Scientist: A tyrosine on one of the target's strands meets the binder's first helix at this site. The target is an integron-associated effector binding protein domain-containing protein from Bacillota.

Its sequence is: MQTIIIVLDPGELVNPDLDLRYCVPDRIAELTNDSIRDNGYDYIDTEEHKPGPLMGIWLETEDAGENWPAVLNILQMEKFRGNDLSKSAKIYISDHEADDIENCVLVYPQ

The starting minibinder, 68 residues long, is: QNSDEKIRKYIAFLKRVIDDLEEQIAAAATGSGSKFARKKAQYYMESSLRKIRKLRKKLKALLRELRQ

The two are predicted to dock like this:
């Protein structure tokens, strides 16, 4: 299984809401017929002088390189809890199961 | 004003994250689930406590900043 991670910065959201950790992966799985599935969430520590924590939403799929554009498209088409997540979200991918973003490649924003 | 609003939103987010971590700790303490789930919960409990300490320091600093 390969990894897609959506990273959200609460300081960039009009409505930072913990429900995002559930409603975002649920909707993505629904729209992709479970080809991109919920793989949990975690809070990502930031440097001491920076805002944080970030919210990481882990997704699993067979081909992250092929499927991550579908994730971005969903964030662009729909608002989640009143947020346009495509404005500030980062998307990371890996060709294996990855626990953290340091083992992943940033694909969005370019 | 915009700066204060951003800080207040961030404070509200931090409080909710702390609540979530505290709920995870409470769930682990009730001993629910399988042997593997309990051992995993014990590990995450220790990690969550460390995160809570860091977040409380950030929260205190932000509240101080608002009062200036």

How do they fit together?

Colleague: That tyrosine is target Tyr43, against which binder Val17, Asp20 and Leu21 rest. The binder's second helix runs beside the target loop spanning Asp45 to Pro53. Every structure and binding outcome here is computed, not measured.

Scientist: The first step changes the binder by Asp20Leu. How does that rank against the start?

Colleague: Far below it in predicted binding. Binder Asp20 makes a salt bridge with target Arg21 and hydrogen bonds to target Tyr41 and Tyr43. Leucine can do neither, which probably explains the loss, though the variant has no reliable pose to inspect. The start stays the current lead.

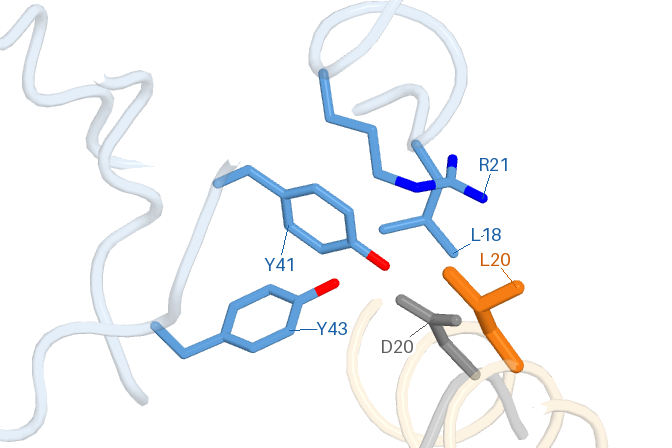
Asp20Leu is shown with the old side chain gray, the new one orange, and target Leu18, Arg21, Tyr41 and Tyr43 blue. Here and below, any dashes link polar atoms that lie close in one sampled model; a bond that most other predictions lack is treated as absent in the text.

Scientist: Are Phe13Tyr, Phe36Arg and Lys58Asp together bad news for binding?

Colleague: No, good news: predicted binding rises, and this becomes the current lead. Binder Tyr13 keeps phenylalanine's packing against target Pro10, Pro16, Leu18 and Met55, and adds Asp17. In the binder's loop, Arg36 hydrogen bonds to the backbone of target Asn39, where phenylalanine had no lasting partner. Position 58 trades a backbone hydrogen bond at target Lys50 for one at Gly52, and touches Pro51. No single change can claim the gain.

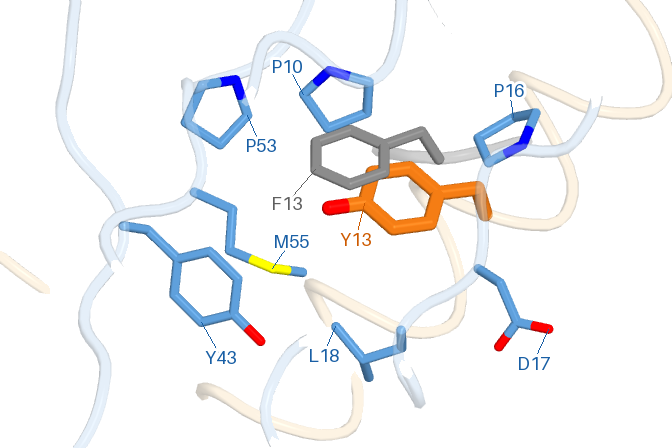
Phe13Tyr is shown among target Pro10, Pro16, Asp17, Leu18 and Met55.

Scientist: Do Val17Leu, Asp20Asn and Leu21Met favour binding or disfavour it?

Colleague: They are predicted to disfavour it, so they are dropped. All still contact target Tyr43, and binder Asn20 retains the tyrosine hydrogen bonds. Being neutral, however, it loses the salt bridge to target Arg21. That may matter, but the accompanying changes could contribute too.

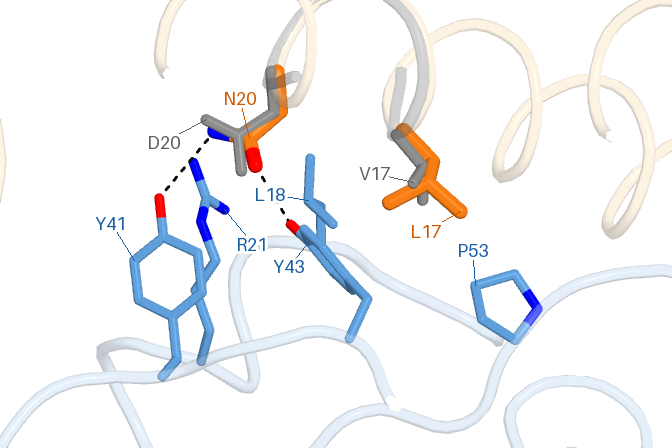
Asp20Asn and Val17Leu appear with target Leu18, Arg21, Tyr41, Tyr43 and Pro53.

Scientist: Where does a variant with Lys6Arg, Tyr13Arg and Arg16Ser rank?

Colleague: Far below the current lead in predicted binding. Binder Lys6 and Arg16 only graze the target beforehand, whereas Tyr13 covers the largely nonpolar patch around target Pro16 and Leu18. Replacing that ring with a charge is a plausible cause, but no dependable pose emerges to show it.

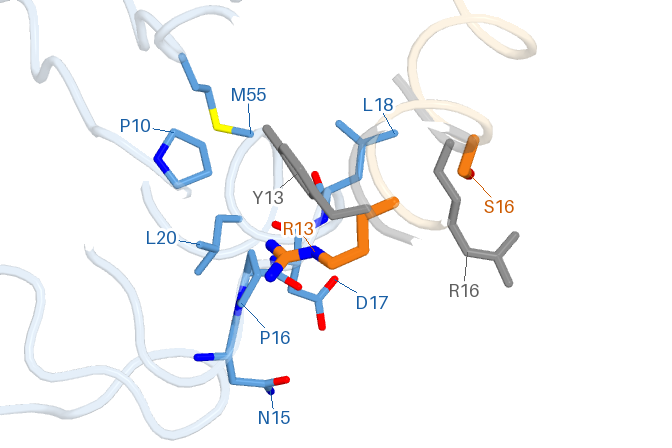
Tyr13Arg and Arg16Ser are laid onto the earlier pose, near target Pro10, Pro16, Asp17, Leu18 and Met55.

Scientist: Does Ala37His hurt binding?

Colleague: No, predicted binding improves, and the change is kept. Neither residue at this binder loop position holds a steady target contact. Elsewhere, binder Lys40 gains a salt bridge to target Asp99, while binder Tyr13 leaves target Met55. The effect may be indirect, as the contacts offer no clear explanation.

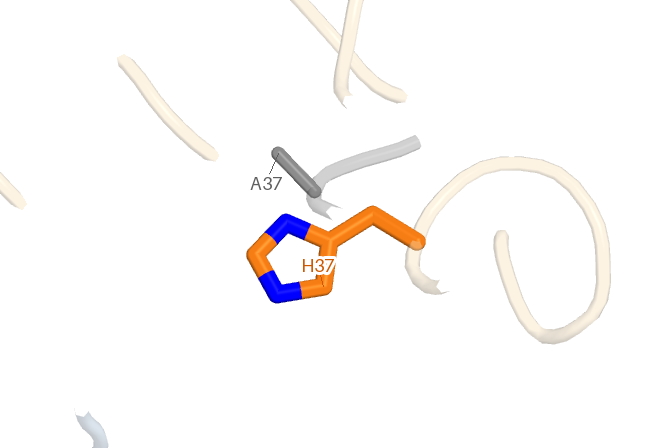
Ala37His is shown with no target residue near enough to draw.

Scientist: Which way do Lys51Ala, Leu55Asn and Leu62Ile push binding?

Colleague: Down, in the prediction, so the current lead stands. Alanine gives up binder Lys51's packing against target Tyr43 and only brushes target Asp45. Binder Asn55 still meets target Pro53, but sets a polar amide against a nonpolar ring. Binder Ile62 loses leucine's contact with target Pro51. Any of these could contribute.

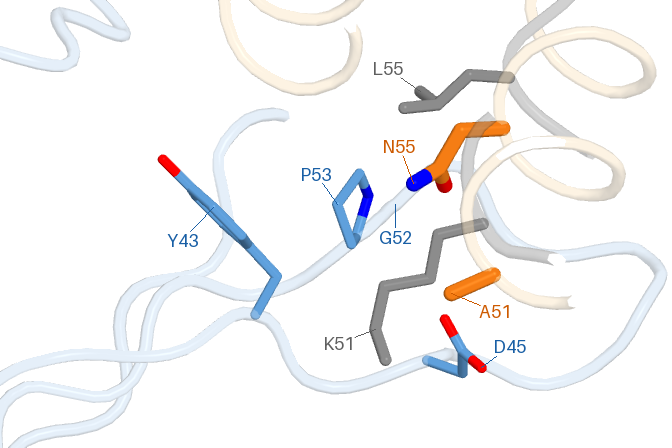
Leu55Asn and Lys51Ala appear beside target Tyr43, Asp45, Gly52 and Pro53.

Scientist: How does Ser34Lys compare with the current lead?

Colleague: It ranks above it in predicted binding and takes its place. Serine has no stable partner, while binder Lys34 lies against target Tyr41 and hydrogen bonds to its backbone. Lysine's longer reach may help attach the loop to this strand, even though binder Lys40 loses its salt bridge to target Asp99.

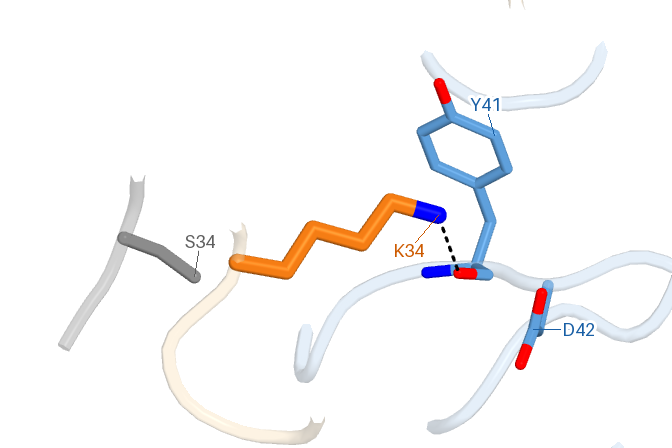
Ser34Lys is shown beside target Tyr41 and Asp42.

Scientist: Is the step with Lys51Glu, Lys54Leu and Leu62Phe bad news?

Colleague: Yes, predicted binding suffers greatly. In the current lead, binder Lys51 touches target Tyr43 and pairs with Asp45, binder Lys54 meets target Glu48 and the Lys50 backbone, and binder Leu62 rests on target Pro51. None of the replacements keeps a steady contact. Glutamate may also be repelled by this acidic stretch.

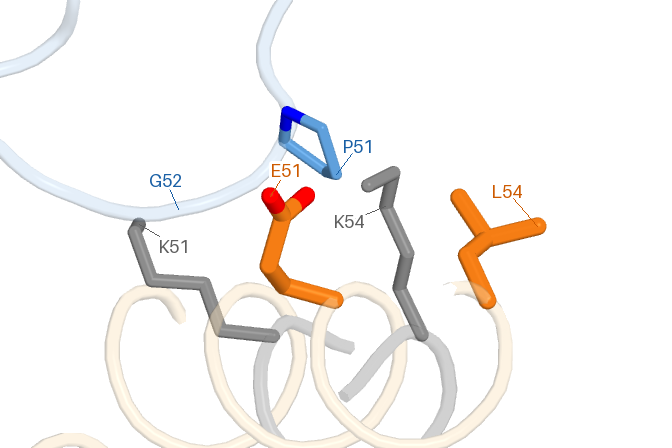
Lys54Leu and Lys51Glu appear near target Pro51 and Gly52, with the old binder laid onto the new pose.

Scientist: Does Leu21Met alone favour binding or disfavour it?

Colleague: It disfavours modelled binding. Both side chains touch target Tyr43, but binder Lys51 loses its own contact there and its salt bridge to target Asp45. Branched leucine may support the neighbouring contacts better than flexible methionine. This also means the earlier loss with Asp20Asn cannot be pinned on charge alone.

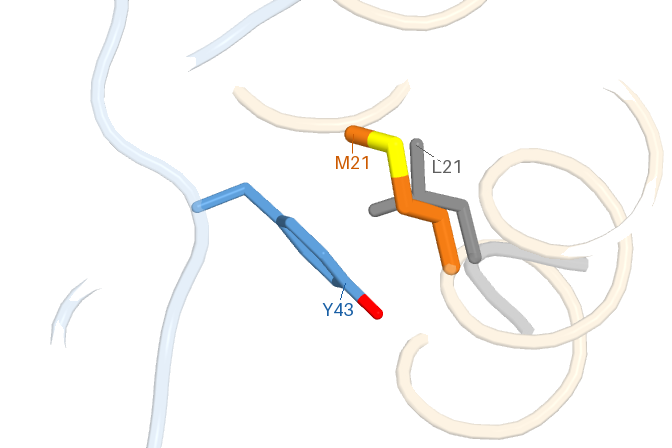
Leu21Met is shown against target Tyr43.

Scientist: Where do Arg16Ile, Arg36Asn and Lys54Asn place the design?

Colleague: Far below the current lead, by prediction. Binder position 16 keeps target Leu18 but loses the salt bridges it now makes to Asp17 and Asp19. Binder position 36 moves from target Asn39 and Trp58 to Tyr22 and Tyr41, and binder Asn54 has no lasting contact. Removing so much positive charge may suit this acidic target poorly.

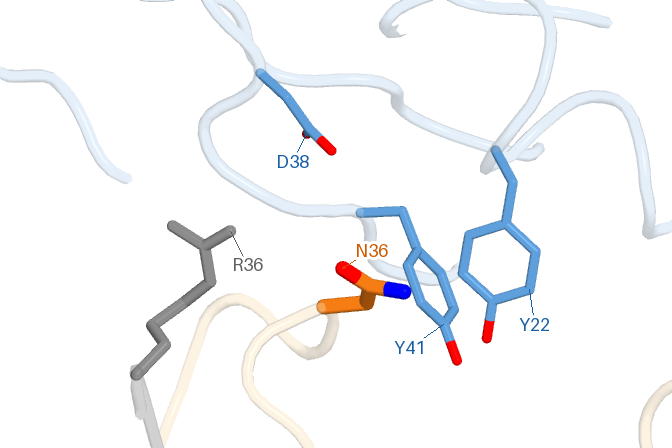
Arg36Asn appears with target Tyr22, Asp38 and Tyr41, with the old binder laid onto the new pose.

Scientist: Do Gln24Asn, Lys34Ser and His37Met spell trouble?

Colleague: No, the prediction is about neutral, and the current lead stays. Binder Asn24 keeps the hydrogen bond to target Tyr41. Binder positions 34 and 37 lose their contacts with target Tyr41 and Asp42 respectively, the latter a hydrogen bond that histidine makes by this stage. New loop contacts, including binder Lys39 with target Glu97, may compensate, so Lys34 and His37 seem replaceable in this combination.

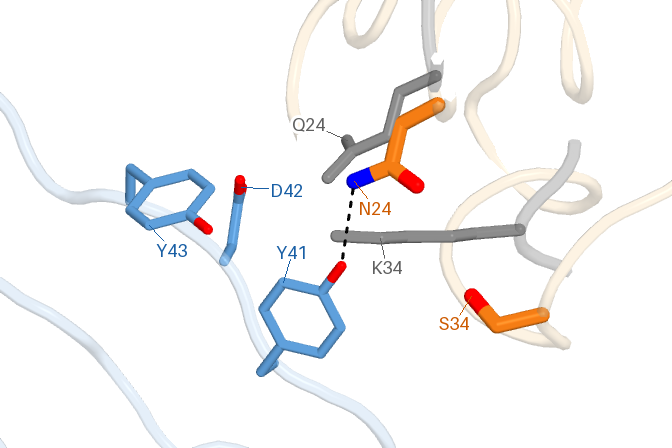
Gln24Asn and Lys34Ser are shown with target Tyr41, Asp42 and Tyr43.

Scientist: Does Arg16Asp help binding or hinder it?

Colleague: Neither, it seems from the prediction, and it is not kept. The salt bridges to target Asp17 and Asp19 disappear, and aspartate only skims target Leu18. Binder Arg16 also sits near the like charge of target Arg21, so its attractions and repulsion may roughly cancel.

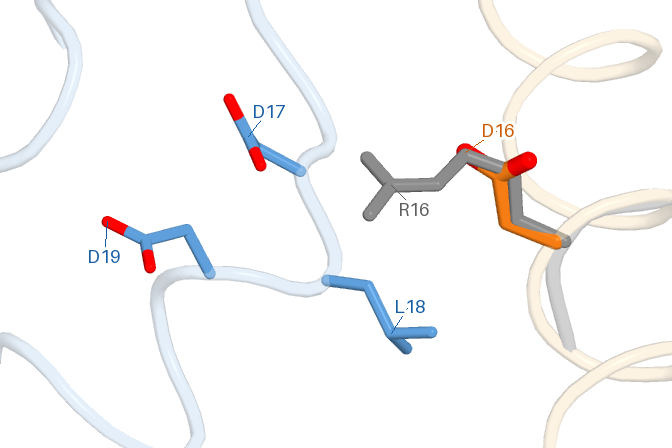
Arg16Asp appears beside target Asp17, Leu18 and Asp19.

Scientist: How does the step with His37Asn, Tyr44Arg and Asp58Gln rank?

Colleague: Far below the current lead in computed binding. Binder Asn37 loses the hydrogen bond to target Asp42, and binder Arg44 lacks even tyrosine's faint contact there. Binder Gln58 loses aspartate's hold on target Pro51 and the Gly52 backbone. The pose also shifts, making blame hard to assign.

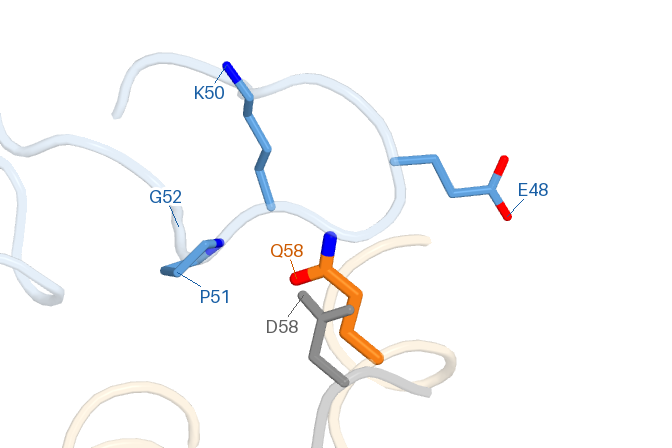
Asp58Gln is shown with target Glu48, Lys50, Pro51 and Gly52.

Scientist: Are Tyr10Asn, Leu21Phe and Gln24Trp bad for binding?

Colleague: Yes, predicted binding falls sharply. Binder Tyr10 spans target Pro10, Gly11, Pro16 and Pro51, whereas asparagine reaches only Pro51. Binder Phe21 still meets target Tyr43, but binder Trp24 loses the hydrogen bond to target Tyr41. Losing a ring at one end and adding bulk at the other may explain why the pose moves.

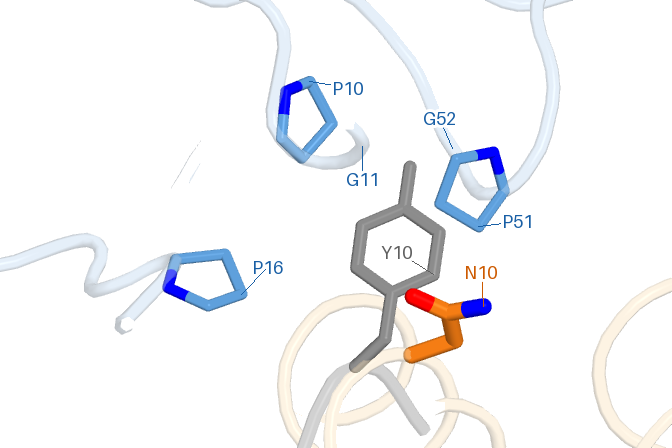
Tyr10Asn appears among target Pro10, Gly11, Pro16, Pro51 and Gly52.

Scientist: Do Tyr10His, Asp20Gln and Arg36Ile work for binding or against it?

Colleague: Strongly against it, in the prediction. In a shifted pose, binder His10 contacts only target Pro51 and Gly52. Binder Gln20 loses the salt bridge to target Arg21 and the tyrosine hydrogen bonds, while binder Ile36 gives up target Asn39 and Trp58. This fits a preference for aspartate at position 20 without isolating it.

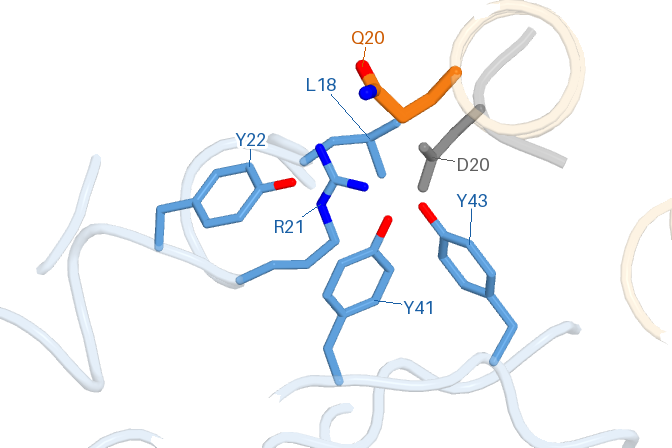
Asp20Gln is shown with target Leu18, Arg21, Tyr22, Tyr41 and Tyr43.

Scientist: Where does Leu62Val stand against the current lead?

Colleague: Far below it in predicted binding. Valine still touches target Pro51, but binder Tyr10, Leu14 and Gln24 lose contacts with target Pro16, Gly52 and Tyr41 respectively. The shorter side chain may alter how the helices sit, though the local contact does not explain so large a loss.

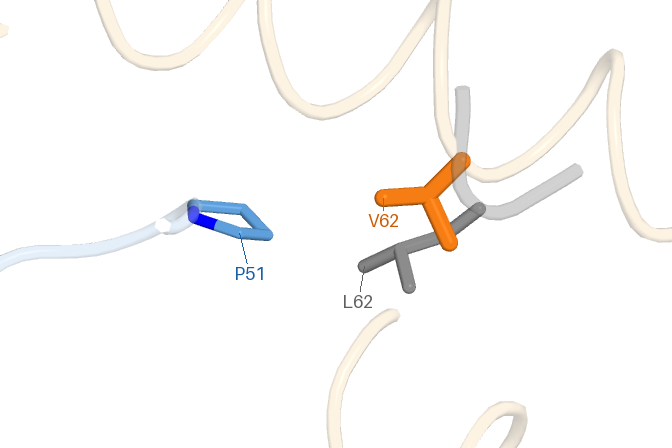
Leu62Val appears beside target Pro51.

Scientist: Is Lys6Glu bad news?

Colleague: Yes, modelled binding suffers badly. Binder Lys6 merely brushes target Gly11 and Leu13, and glutamate has no steady partner. Nearby, binder Tyr10 loses target Gly11 and Pro16, and binder Tyr13 loses target Asp17. Reversing the charge near an acidic target may unsettle this region, but the direct contacts say little.

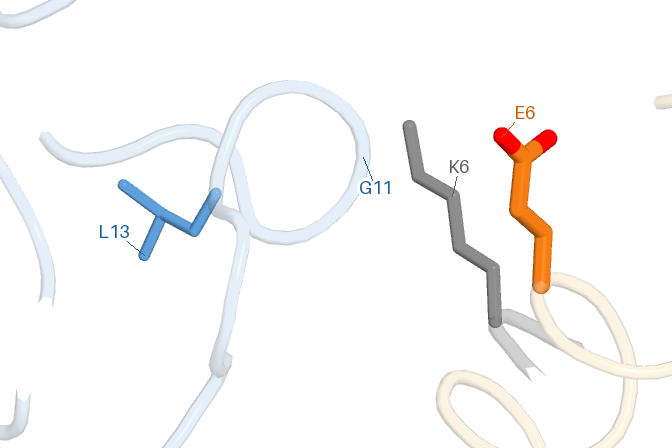
Lys6Glu is shown near target Gly11 and Leu13.

Scientist: Does Gln24Asn alone favour binding or disfavour it?

Colleague: Apparently neither, as predicted binding is about level, and the current lead stays. The shorter amide loses its hydrogen bond to target Tyr41 and only grazes that ring and Tyr43. The bond seems dispensable, or gains such as binder Val17 touching target Pro53 offset it.

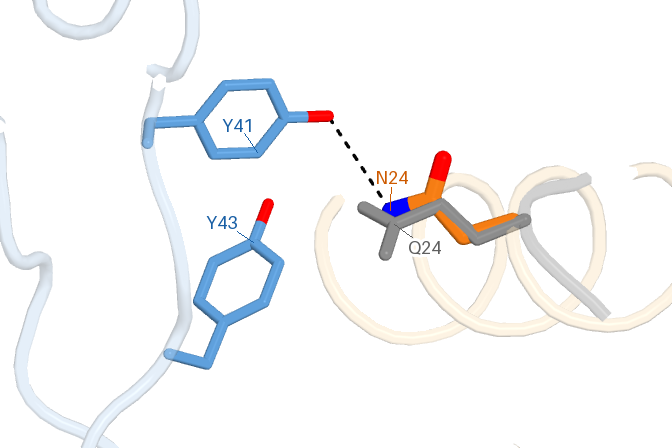
Gln24Asn appears beside target Tyr41 and Tyr43.

Scientist: Which design comes out best overall?

Colleague: The one carrying Phe13Tyr, Ser34Lys, Phe36Arg, Ala37His and Lys58Asp. Its predicted binding is far better than the start's, and its interface is modelled with confidence.

Its sequence is: QNSDEKIRKYIAYLKRVIDDLEEQIAAAATGSGKKRHRKKAQYYMESSLRKIRKLRKDLKALLRELRQ

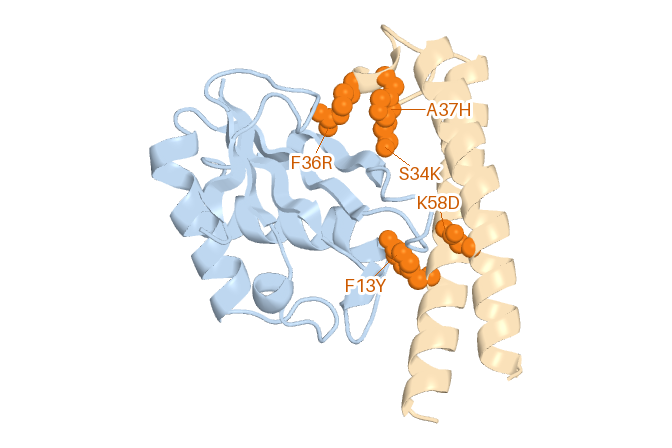
The whole final complex shows the target pale blue, the binder pale orange, and side chains that differ from the start as orange spheres.

Scientist: So what does this target want from a binder?

Colleague: On the first helix, the predictions favour aspartate at binder position 20, where a short, charged side chain engages target Arg21, Tyr41 and Tyr43 together. Beside it, binder Val17 and Leu21 cover target Tyr43, with leucine preferred to methionine at 21. They also favour tyrosines at binder positions 10 and 13 over the proline-rich patch, although that evidence comes from combined changes.

On the second helix, they favour binder Leu62 against target Pro51 and, again from combined changes, binder Asp58 at the backbone of target Gly52 and binder Lys51 and Lys54 facing the acidic loop. The binder's own loop does well with Lys34, Arg36 and His37, though there is some latitude at 34 and 37.

The predictions argue against a nonpolar residue at binder position 20, glutamate at 6, valine at 62, and removing several positive charges at once. They tolerate aspartate at 16 and asparagine at 24, so a visible salt bridge or hydrogen bond is not always one the binder needs.